# Mutating a nanobody against a sigma-70 region 4 protein

The target is an RNA polymerase sigma factor 70 region 4 type 2 domain-containing protein from unclassified Chloroflexota.

Target sequence (possibly a single domain): MSAYVREAYRLTDRDLVRAAQAGDEHALDALLRALADELLPLASALAGASADADVLVGDTLSRVYERLTDLREPGAASGWARRVLVRRFIDGRRWSLRRPTYRLDAVTVAAELGTRPELIDLRDAVRDLRREDRALLVLHYWQGLSIAECARELGVPDGTAKSRLAKALERLRRRLGEADR

Starting nanobody, numbered sequentially like the target: DVQLVESGGGLVQPGGSLRLSCAASGRTFVIYRMGWFRQAPGKEREFVVAISLTTTYNDAVSLEGRFTISRDNAKNTVYLQINSLRPEDTAVYYCASGFIARIRRPGVPGEYEYWGQGTLVTVSS

Backbone model:
Amino acid sequence: MSAYVREAYRLTDRDLVRAAQAGDEHALDALLRALADELLPLASALAGASADADVLVGDTLSRVYERLTDLREPGAASGWARRVLVRRFIDGRRWSLRRPTYRLDAVTVAAELGTRPELIDLRDAVRDLRREDRALLVLHYWQGLSIAECARELGVPDGTAKSRLAKALERLRRRLGEADR
Amino acid sequence: DVQLVESGGGLVQPGGSLRLSCAASGRTFVIYRMGWFRQAPGKEREFVVAISLTTTYNDAVSLEGRFTISRDNAKNTVYLQINSLRPEDTAVYYCASGFIARIRRPGVPGEYEYWGQGTLVTVSS
């Protein structure tokens, strides 16, 4: 996302957040739509299946909806929503394993990653990682968070985040080497 | 506090097409899954199709691709396009909704919290 587009969104975000906190339902709807657009790529990278990504975003937005008046800094809404999403994803392994998803055909967004074979192999390899490792990789490499920032998001010491990242990269490297055969 | 209003039903000839609309009001549309169900006389309510943020849920094989869902978030409206209508498509069509996070099985009516009044589609034989 270009710096121009991000700056325009940021100005709108603050105004939308303030209006939404004050009870403006139109502002709340616009805010939740903007957050959905922002969160969906992250959720897709974390959850893999589009149906699971939709549920993860929906759950996150429901919590934002319930707690928006608790947000002290309007400019922090995006970061806060991302933190909620990541925590819900990590806690949500009982959802994926024990929650049947009724999905017969995904006329899903093929425009995401589905048309590039090398990205498919990477996506599959990342999907096979443990949830905590996958979250760490996505936060660091896709969202651009430093190791210290990742540690705070995950609620672990910096050293733990660093060692987990190193292990996750080694597992990923091995999987991609096998897929290249 | 979500209200759903279906429209667009009517009498059509076999092979024809129909576009149903479901206007949602009340709470924000974006965090709700929207689904279409239908109920023929004397039968149980049947799942047709549902849509969430980006994902569509349907049984494309049994419906033969004749049913297409779309949504207009700006108008809080979902549409059901029905093509190649057959007499067995005659039913009352219902719009249903609920939080995306609460609807784990989009084909199960009991998981949807809000329902419209229905709109009748009659396909003459």
């Amino acid at each position: 996302m270009s710096a121009y587009v991000r700056e325009a969104y940021r100005l709108t975000d603050r105004d939308l957040v303030r209006a939404a906190q004050a009870g403006d339902e139109h502002a709340l709807d616009a805010l939740l739509r903007a957050l959905a657009d922002e969160l969906l790529p992250l959720a897709s990278a974390l959850a893999g299946a589009s149906a699971d990504a939709d549920v993860l975003v929906g759950d996150t937005l429901s919590r934002v909806y319930e707690r928006l008046t608790d947000l002290r800094e309007p400019g922090a809404a995006s970061g806060w929503a991302r933190r909620v999403l990541v925590r819900r994803f990590i806690d949500g392994r009982r959802w994926s394993l024990r929650r049947p998803t009724y999905r017969l055909d995904a006329v899903t967004v093929a425009a995401e990653l589905g048309t590039r074979p090398e990205l498919i192999d990477l996506r599959d390899a990342v999907r096979d990682l443990r949830r905590e490792d996958r979250a760490l990789l996505v936060l660091h490499y896709w969202q651009g968070l430093s190791i210290a920032e990742c540690a705070r998001e995950l609620g672990v010491p910096d050293g733990t985040a660093k060692s987990r990242l190193a292990k996750a990269l080694e597992r990923l490297r091995r999987r991609l080497g096998e897929a290249d055969r | 506090d979500v209200q759903l209003v279906e429209s667009g039903g009517g009498l059509v000839q076999p092979g024809g097409s129909l576009r149903l609309s479901c206007a949602a009001s009340g709470r924000t549309f974006v965090i709700y899954r929207m689904g279409w169900f239908r109920q023929a006389p004397g039968k149980e309510r049947e799942f047709v199709v549902a849509i969430s943020l980006t994902t569509t849920y349907n049984d494309a094989v049994s419906l033969e691709g004749r049913f297409t869902i779309s949504r207009d978030n700006a108008k809080n409206t979902v549409y059901l396009q029905i093509n190649s209508l057959r007499p067995e498509d005659t039913a009352v069509y219902y719009c249903a909704s609920g939080f995306i996070a609460r609807i784990r099985r989009p084909g199960v009516p009991g998981e949807y919290e809000y329902w419209g009044q229905g709109t009748l589609v009659t396909v003459s034989s």

All structures and binding effects here are computed predictions, not experimental measurements.

## 1. I31D/L53E

Does I31D/L53E improve affinity over the starting nanobody, the initial template?

Result: No, predicted affinity drops. Binder I31 in CDR1 rests on target L61, while L53 in CDR2 lies against target L40, D54 and V57. The variant has no reliable pose. Carboxylates probably suit these largely hydrophobic sites poorly, though their effects cannot be separated.

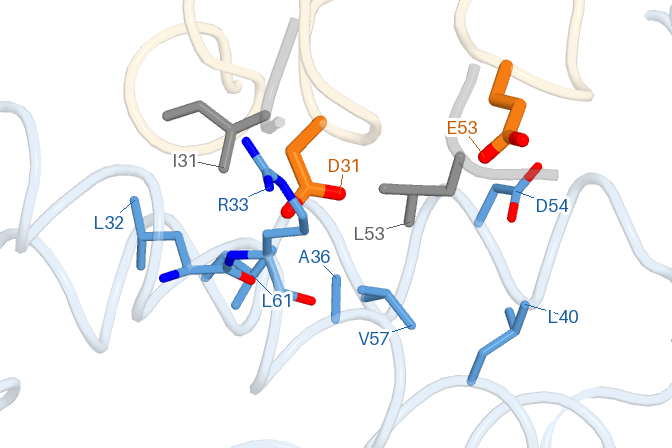
I31D/L53E near target L40, D54, V57 and L61, with old side chains gray, new ones orange and target residues blue. Each close-up shows one of several predicted models, with close polar atoms joined by dashes; the text follows the consensus of the predictions, so the two can differ.

## 2. Y57N/I100V

What does Y57N/I100V do to target engagement?

Result: Engagement is predicted to weaken. Binder Y57 in CDR2 meets target A51 and R103, and I100 in CDR3 covers target V55 and G58. Both replacements are smaller and may lose packing, but the variant's placement is uncertain.

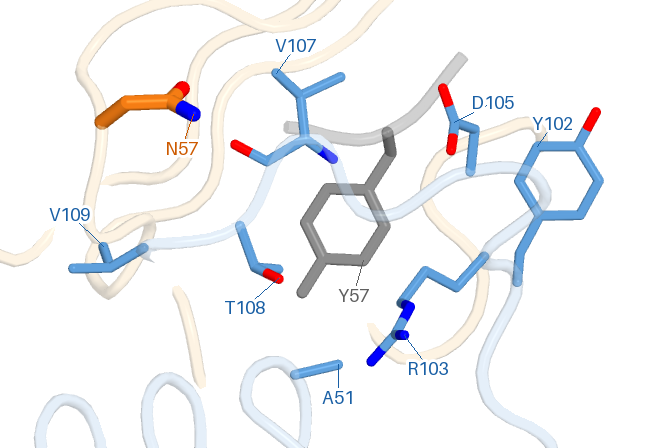
Y57N laid onto the earlier pose, near target A51, Y102 and R103.

## 3. L53K

Assume L53K is introduced. Is binding predicted to drop?

Result: Yes, it is predicted to drop, and no dependable pose emerges. Lysine could in principle pair with target D54, but leucine's nonpolar contact with target L40 and V57 appears to matter more.

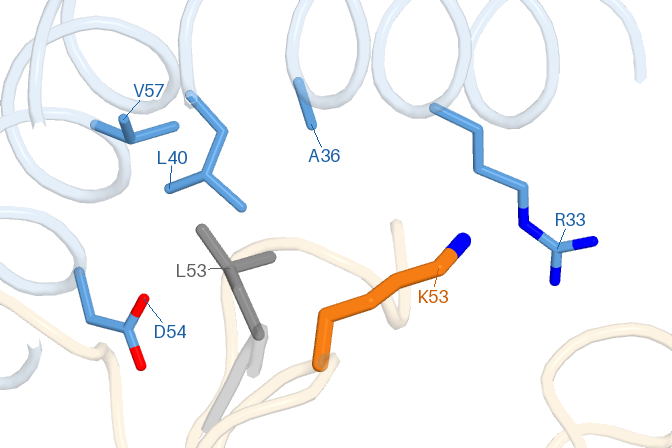
L53K laid onto the earlier pose, near target L40, D54 and V57.

## 4. I31Y

Does binding rise after I31Y?

Result: No, predicted binding falls. The template's isoleucine touches target L61, whereas the tyrosine variant cannot be placed confidently. A rigid ring with a hydroxyl may fit this spot less well than an aliphatic chain.

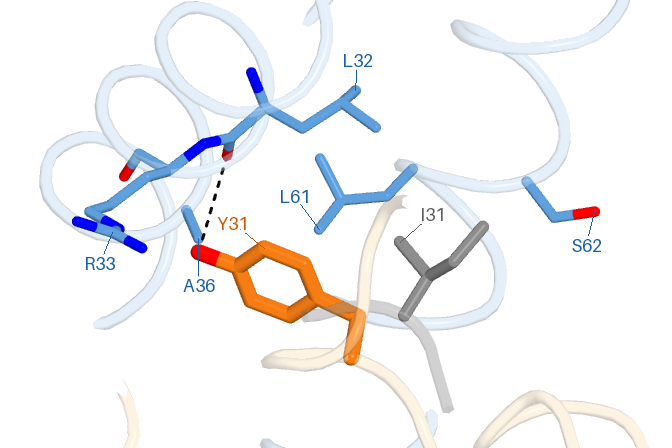
I31Y near target L32, L61 and S62.

## 5. D59E

Does the D59E variant show enhanced affinity over the template?

Result: No, predicted affinity is comparable, so the template stays. Binder D59 in CDR2 touches target L104, while the longer glutamate finds no lasting partner. That contact seems to contribute little.

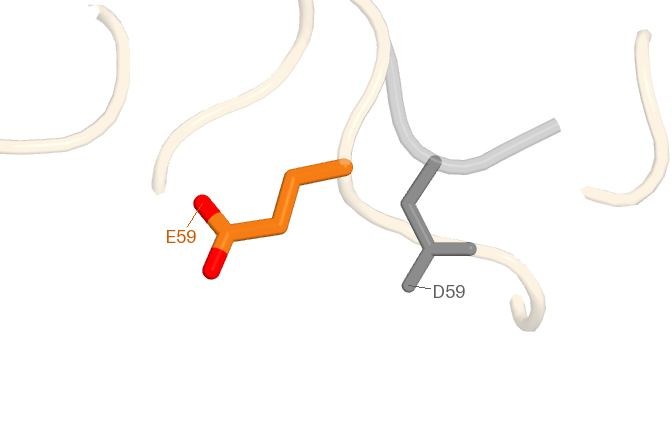
D59E, with the old binder laid onto the new pose and no target residue close enough to draw.

## 6. L53N

Could you tell me whether L53N improves affinity?

Result: No, modelled affinity drops, and the pose is unresolved. Asparagine is neutral and roughly leucine's size, but polar. Alongside the glutamate and lysine variants, this suggests that the site beside target L40 and V57 wants a hydrophobic side chain.

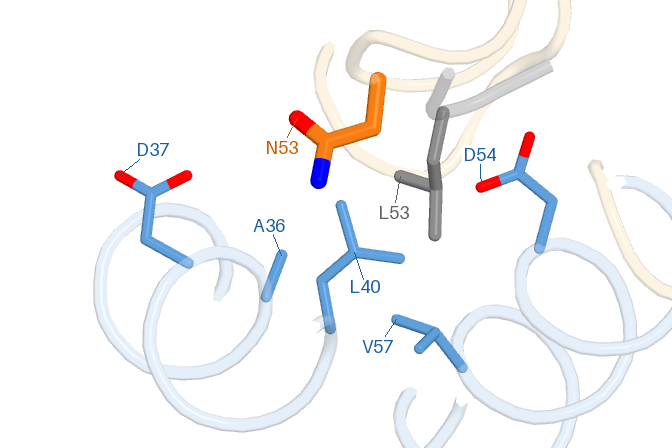
L53N near target L40, D54 and V57.

## 7. G107I

How does G107I affect target engagement?

Result: Predicted engagement is about unchanged, and the template stays. Binder G107 in CDR3 only grazes target Y102. Isoleucine offers more nonpolar surface, but without a trustworthy pose there is no evidence that it gains a contact.

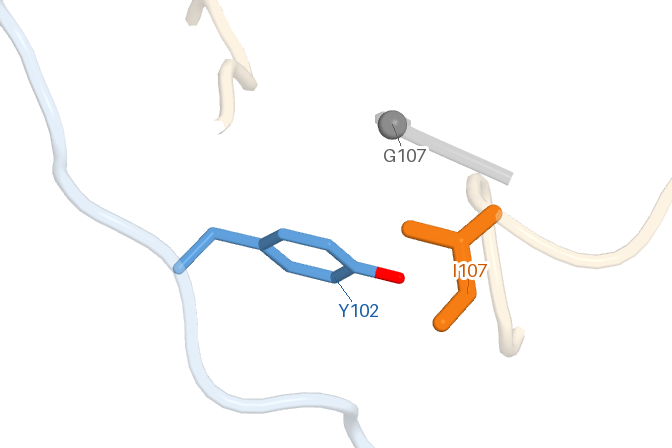
G107I near target Y102.

## 8. G26A/I31L

Suppose G26A/I31L is introduced. Is binding predicted to drop?

Result: No, it is predicted to rise, and this variant becomes the template. In CDR1, L31 reaches target L32, L61 and Y65, where isoleucine packed only against L61. Binder A26 loses glycine's faint touch on target E25. Binder R27 now lies against E25, while framework N76 loses its hydrogen bond to target R33. Leucine's broader hydrophobic contact is a plausible cause, though neither mutation is tested alone.

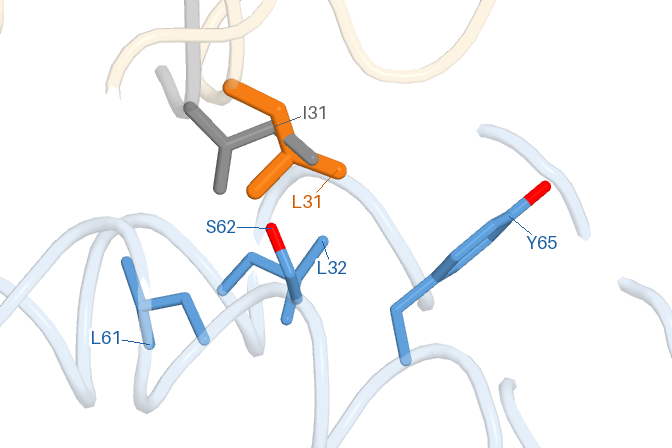
I31L near target L32, L61 and Y65.

## 9. F29D/Y57D

Does binding rise after F29D/Y57D?

Result: No, predicted binding falls sharply, with no credible pose. Binder F29 in CDR1 brushes target D29, and binder Y57 rests on target A51. The variant removes two aromatic rings and adds two negative charges, which the target's nearby aspartates may repel.

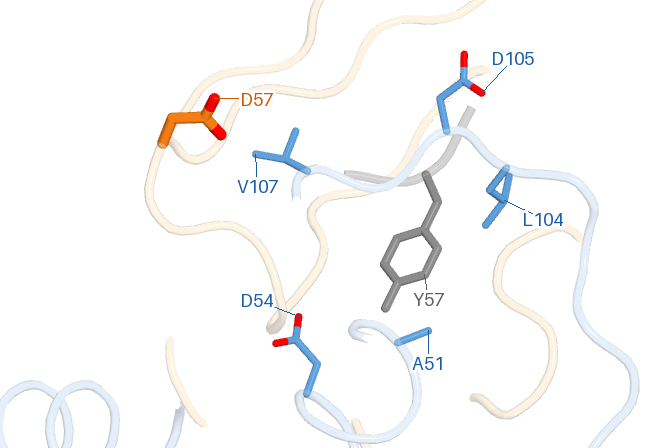
Y57D laid onto the earlier pose, near target A51, D54 and D105.

## 10. T55F/R104N

Does the T55F/R104N variant show enhanced affinity over the template?

Result: No, predicted affinity is diminished. Binder T55 in CDR2 hydrogen-bonds to target D54 through backbone and side chain, and phenylalanine lacks the hydroxyl. Binder R104 in CDR3 lies against target V55 and W95, though near the like-charged R99. With the new pose uncertain, either mutation could be responsible.

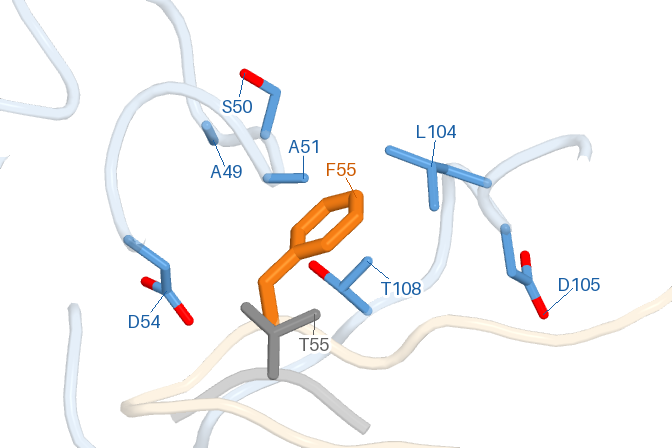
T55F near target S50, A51 and D54.

## 11. A101M

Could you tell me whether A101M improves affinity?

Result: No, predicted affinity drops steeply. Binder A101 in CDR3 sits against target D59, and the methionine variant has no reliable pose. This template may leave too little room for the longer side chain.

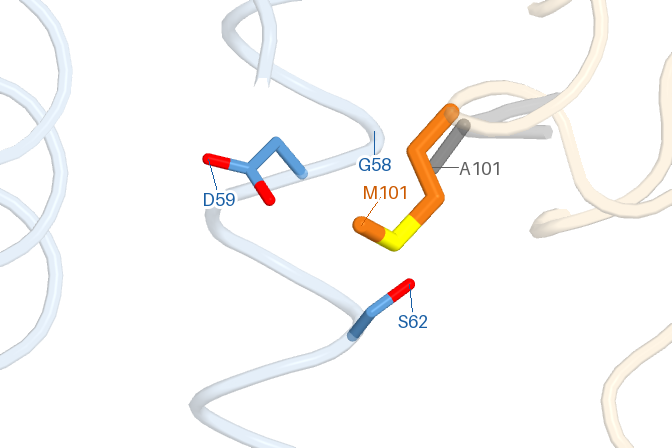
A101M near target G58, D59 and S62.

## 12. V30E

What is the consequence of V30E for target engagement?

Result: Much weaker engagement is predicted, and the pose is uncertain. Binder V30 in CDR1 nestles against target L32 and R33. Glutamate might pair with that arginine, but it probably spoils the nonpolar packing and brings negative charge near target D29.

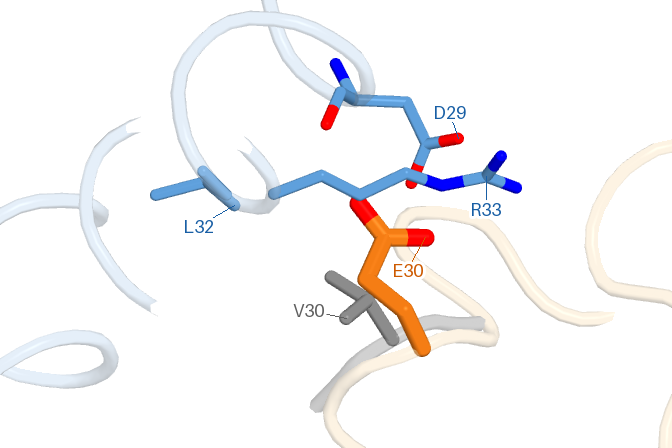
V30E laid onto the earlier pose, near target D29, L32 and R33.

## 13. S52Y

Assume S52Y is introduced. Is binding predicted to drop?

Result: No, it is predicted to rise greatly, giving a new template. In CDR2, serine's hydrogen bond to target D54 gives way to tyrosine packing against target D54 and G58. Glycine leaves the helix surface open, which probably makes room for the ring. Binder A101 loses its packing on target D59.

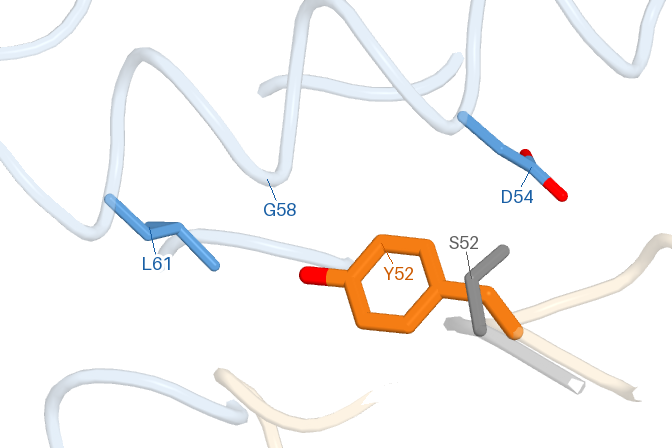
S52Y near target D54, G58 and L61.

## 14. F29V/Y57F

Does binding rise after F29V/Y57F?

Result: No, predicted binding falls sharply. Binder V29 still brushes target D29 but no longer R33. Binder F57 rests on target A106, replacing tyrosine's faint contacts with A51, Y102 and R103. Binder T55 gains packing on target D54, while T28 leaves target Y65. These modest shifts hardly explain the loss, though F29 may help shape CDR1.

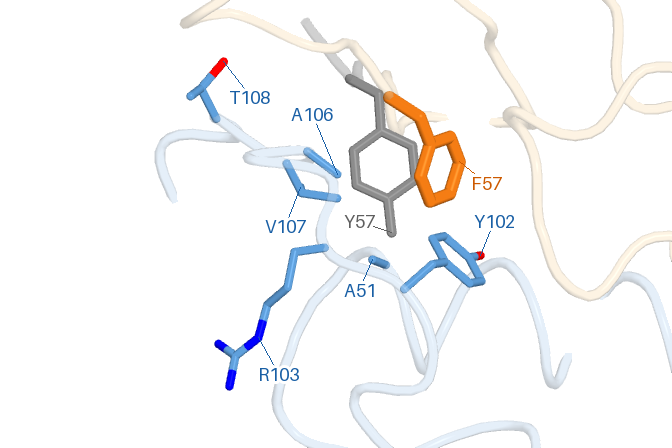
Y57F near target A51, Y102, R103 and A106.

## 15. R33L/A101M

Does the R33L/A101M variant show enhanced affinity over the template?

Result: Yes, predicted affinity is enhanced, and both mutations enter the template. Binder R33 in CDR1 only grazes target V55, and leucine there has no stable contact. Binder M101 packs against target D59, where alanine now only skims D59 and S62. Binder T28 gains a backbone hydrogen bond to target D29. Since A101M alone was unfavorable earlier, Y52, L33 or both may help accommodate it.

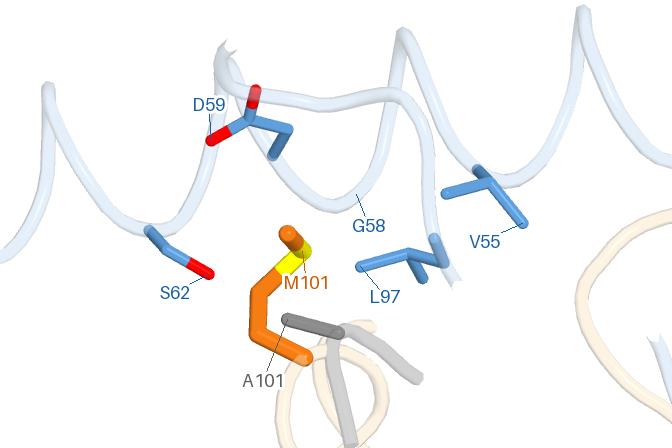
A101M near target G58, D59 and S62.

## 16. T55W/F99Q

Could you tell me whether T55W/F99Q improves affinity?

Result: No, predicted affinity holds steady, so the template stays. Binder W55 loses threonine's side-chain hydrogen bond to target D54 but keeps the backbone one. It also bonds to the backbone of target S50 and spreads over S50, A51, D54 and T108. In CDR3, Q99 gives up phenylalanine's contact with target S62. Binder R104 gains a backbone bond to target R98, while T28 loses its bond to target D29. Gains and losses may cancel.

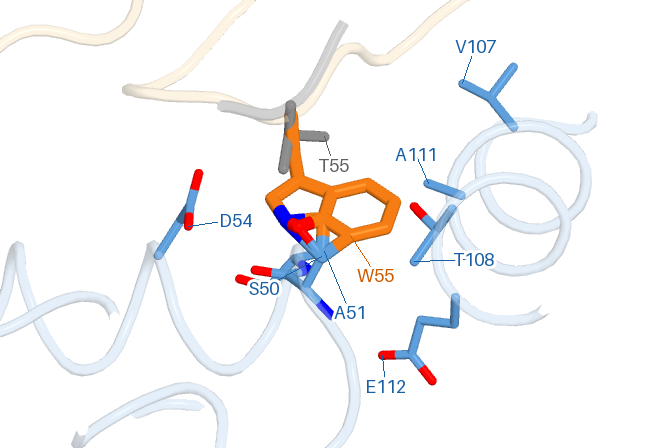
T55W near target S50, A51, D54 and T108.

## 17. V30L/Y57F

How does V30L/Y57F affect target engagement?

Result: Predicted engagement hardly changes, and the template stays. Binder L30 meets target L32 and R33 as valine does, though binder L31 slips off L32. Binder F57 loses tyrosine's slight contacts with target A51 and V55. Its apparent tolerance here casts suspicion on F29V in variant 14, although the templates differ.

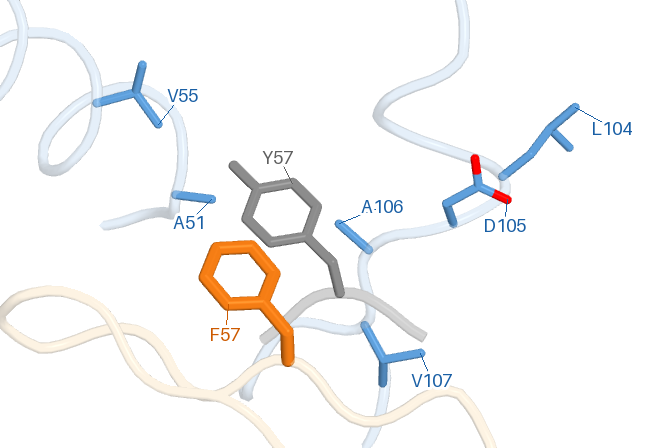
Y57F near target A51, V55 and A106.

## 18. Y52S

Suppose Y52S is introduced. Is binding predicted to drop?

Result: Yes, it is predicted to drop. Serine regains its hydrogen bond to target D54 but leaves G58, and the pose shifts. Binder L53, T55 and I100 gain contacts with target D54, S50 and V55 respectively. However, binder L31 loses target L32 and Y65, and F99 loses target S62. Tyrosine thus seems to support packing well beyond its own site.

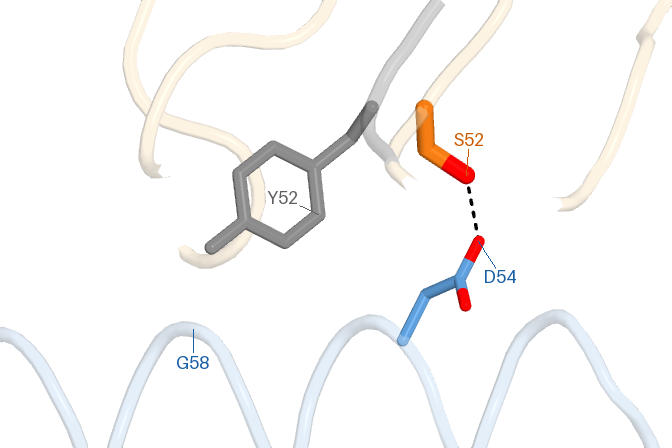
Y52S near target D54 and G58.

## What this target wants from a binder

The best design is variant 15, carrying G26A/I31L/R33L/S52Y/A101M. It has a confidently modelled interface and is predicted to bind far better than the starting nanobody.

Final sequence: DVQLVESGGGLVQPGGSLRLSCAASARTFVLYLMGWFRQAPGKEREFVVAIYLTTTYNDAVSLEGRFTISRDNAKNTVYLQINSLRPEDTAVYYCASGFIMRIRRPGVPGEYEYWGQGTLVTVSS

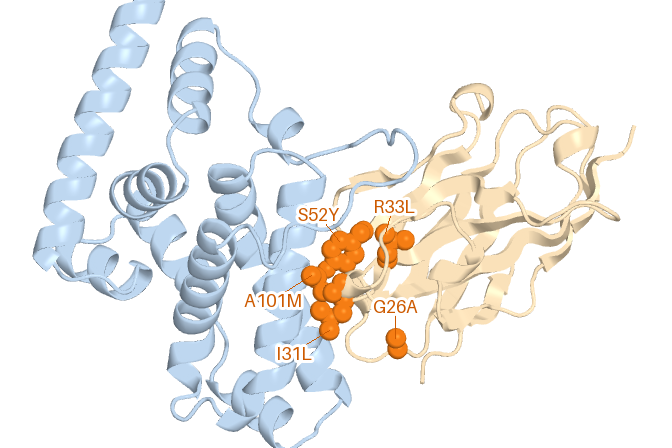
The whole final complex, with the target pale blue, the binder pale orange and side chains that differ from the start as orange spheres.

In CDR1, the predictions favor aliphatic side chains at 30 and 31, covering target L32, L61 and Y65. Binder T28 joins that patch, the backbones of T28 and F29 bond to target D29, and R27 forms a salt bridge with target E25.

In CDR2, they favor tyrosine at 52 over target G58 and leucine at 53 against target V57, with T54 and T55 hydrogen-bonding to target D54. In CDR3, nonpolar F99, I100 and M101 meet target S62, G58 and D59, although methionine is favored only alongside Y52 and L33.

The predictions argue against polar or charged residues at binder position 53, glutamate at 30, tyrosine at 31 and serine at 52. Replacing F29 also looks risky, though it is only ever changed together with Y57.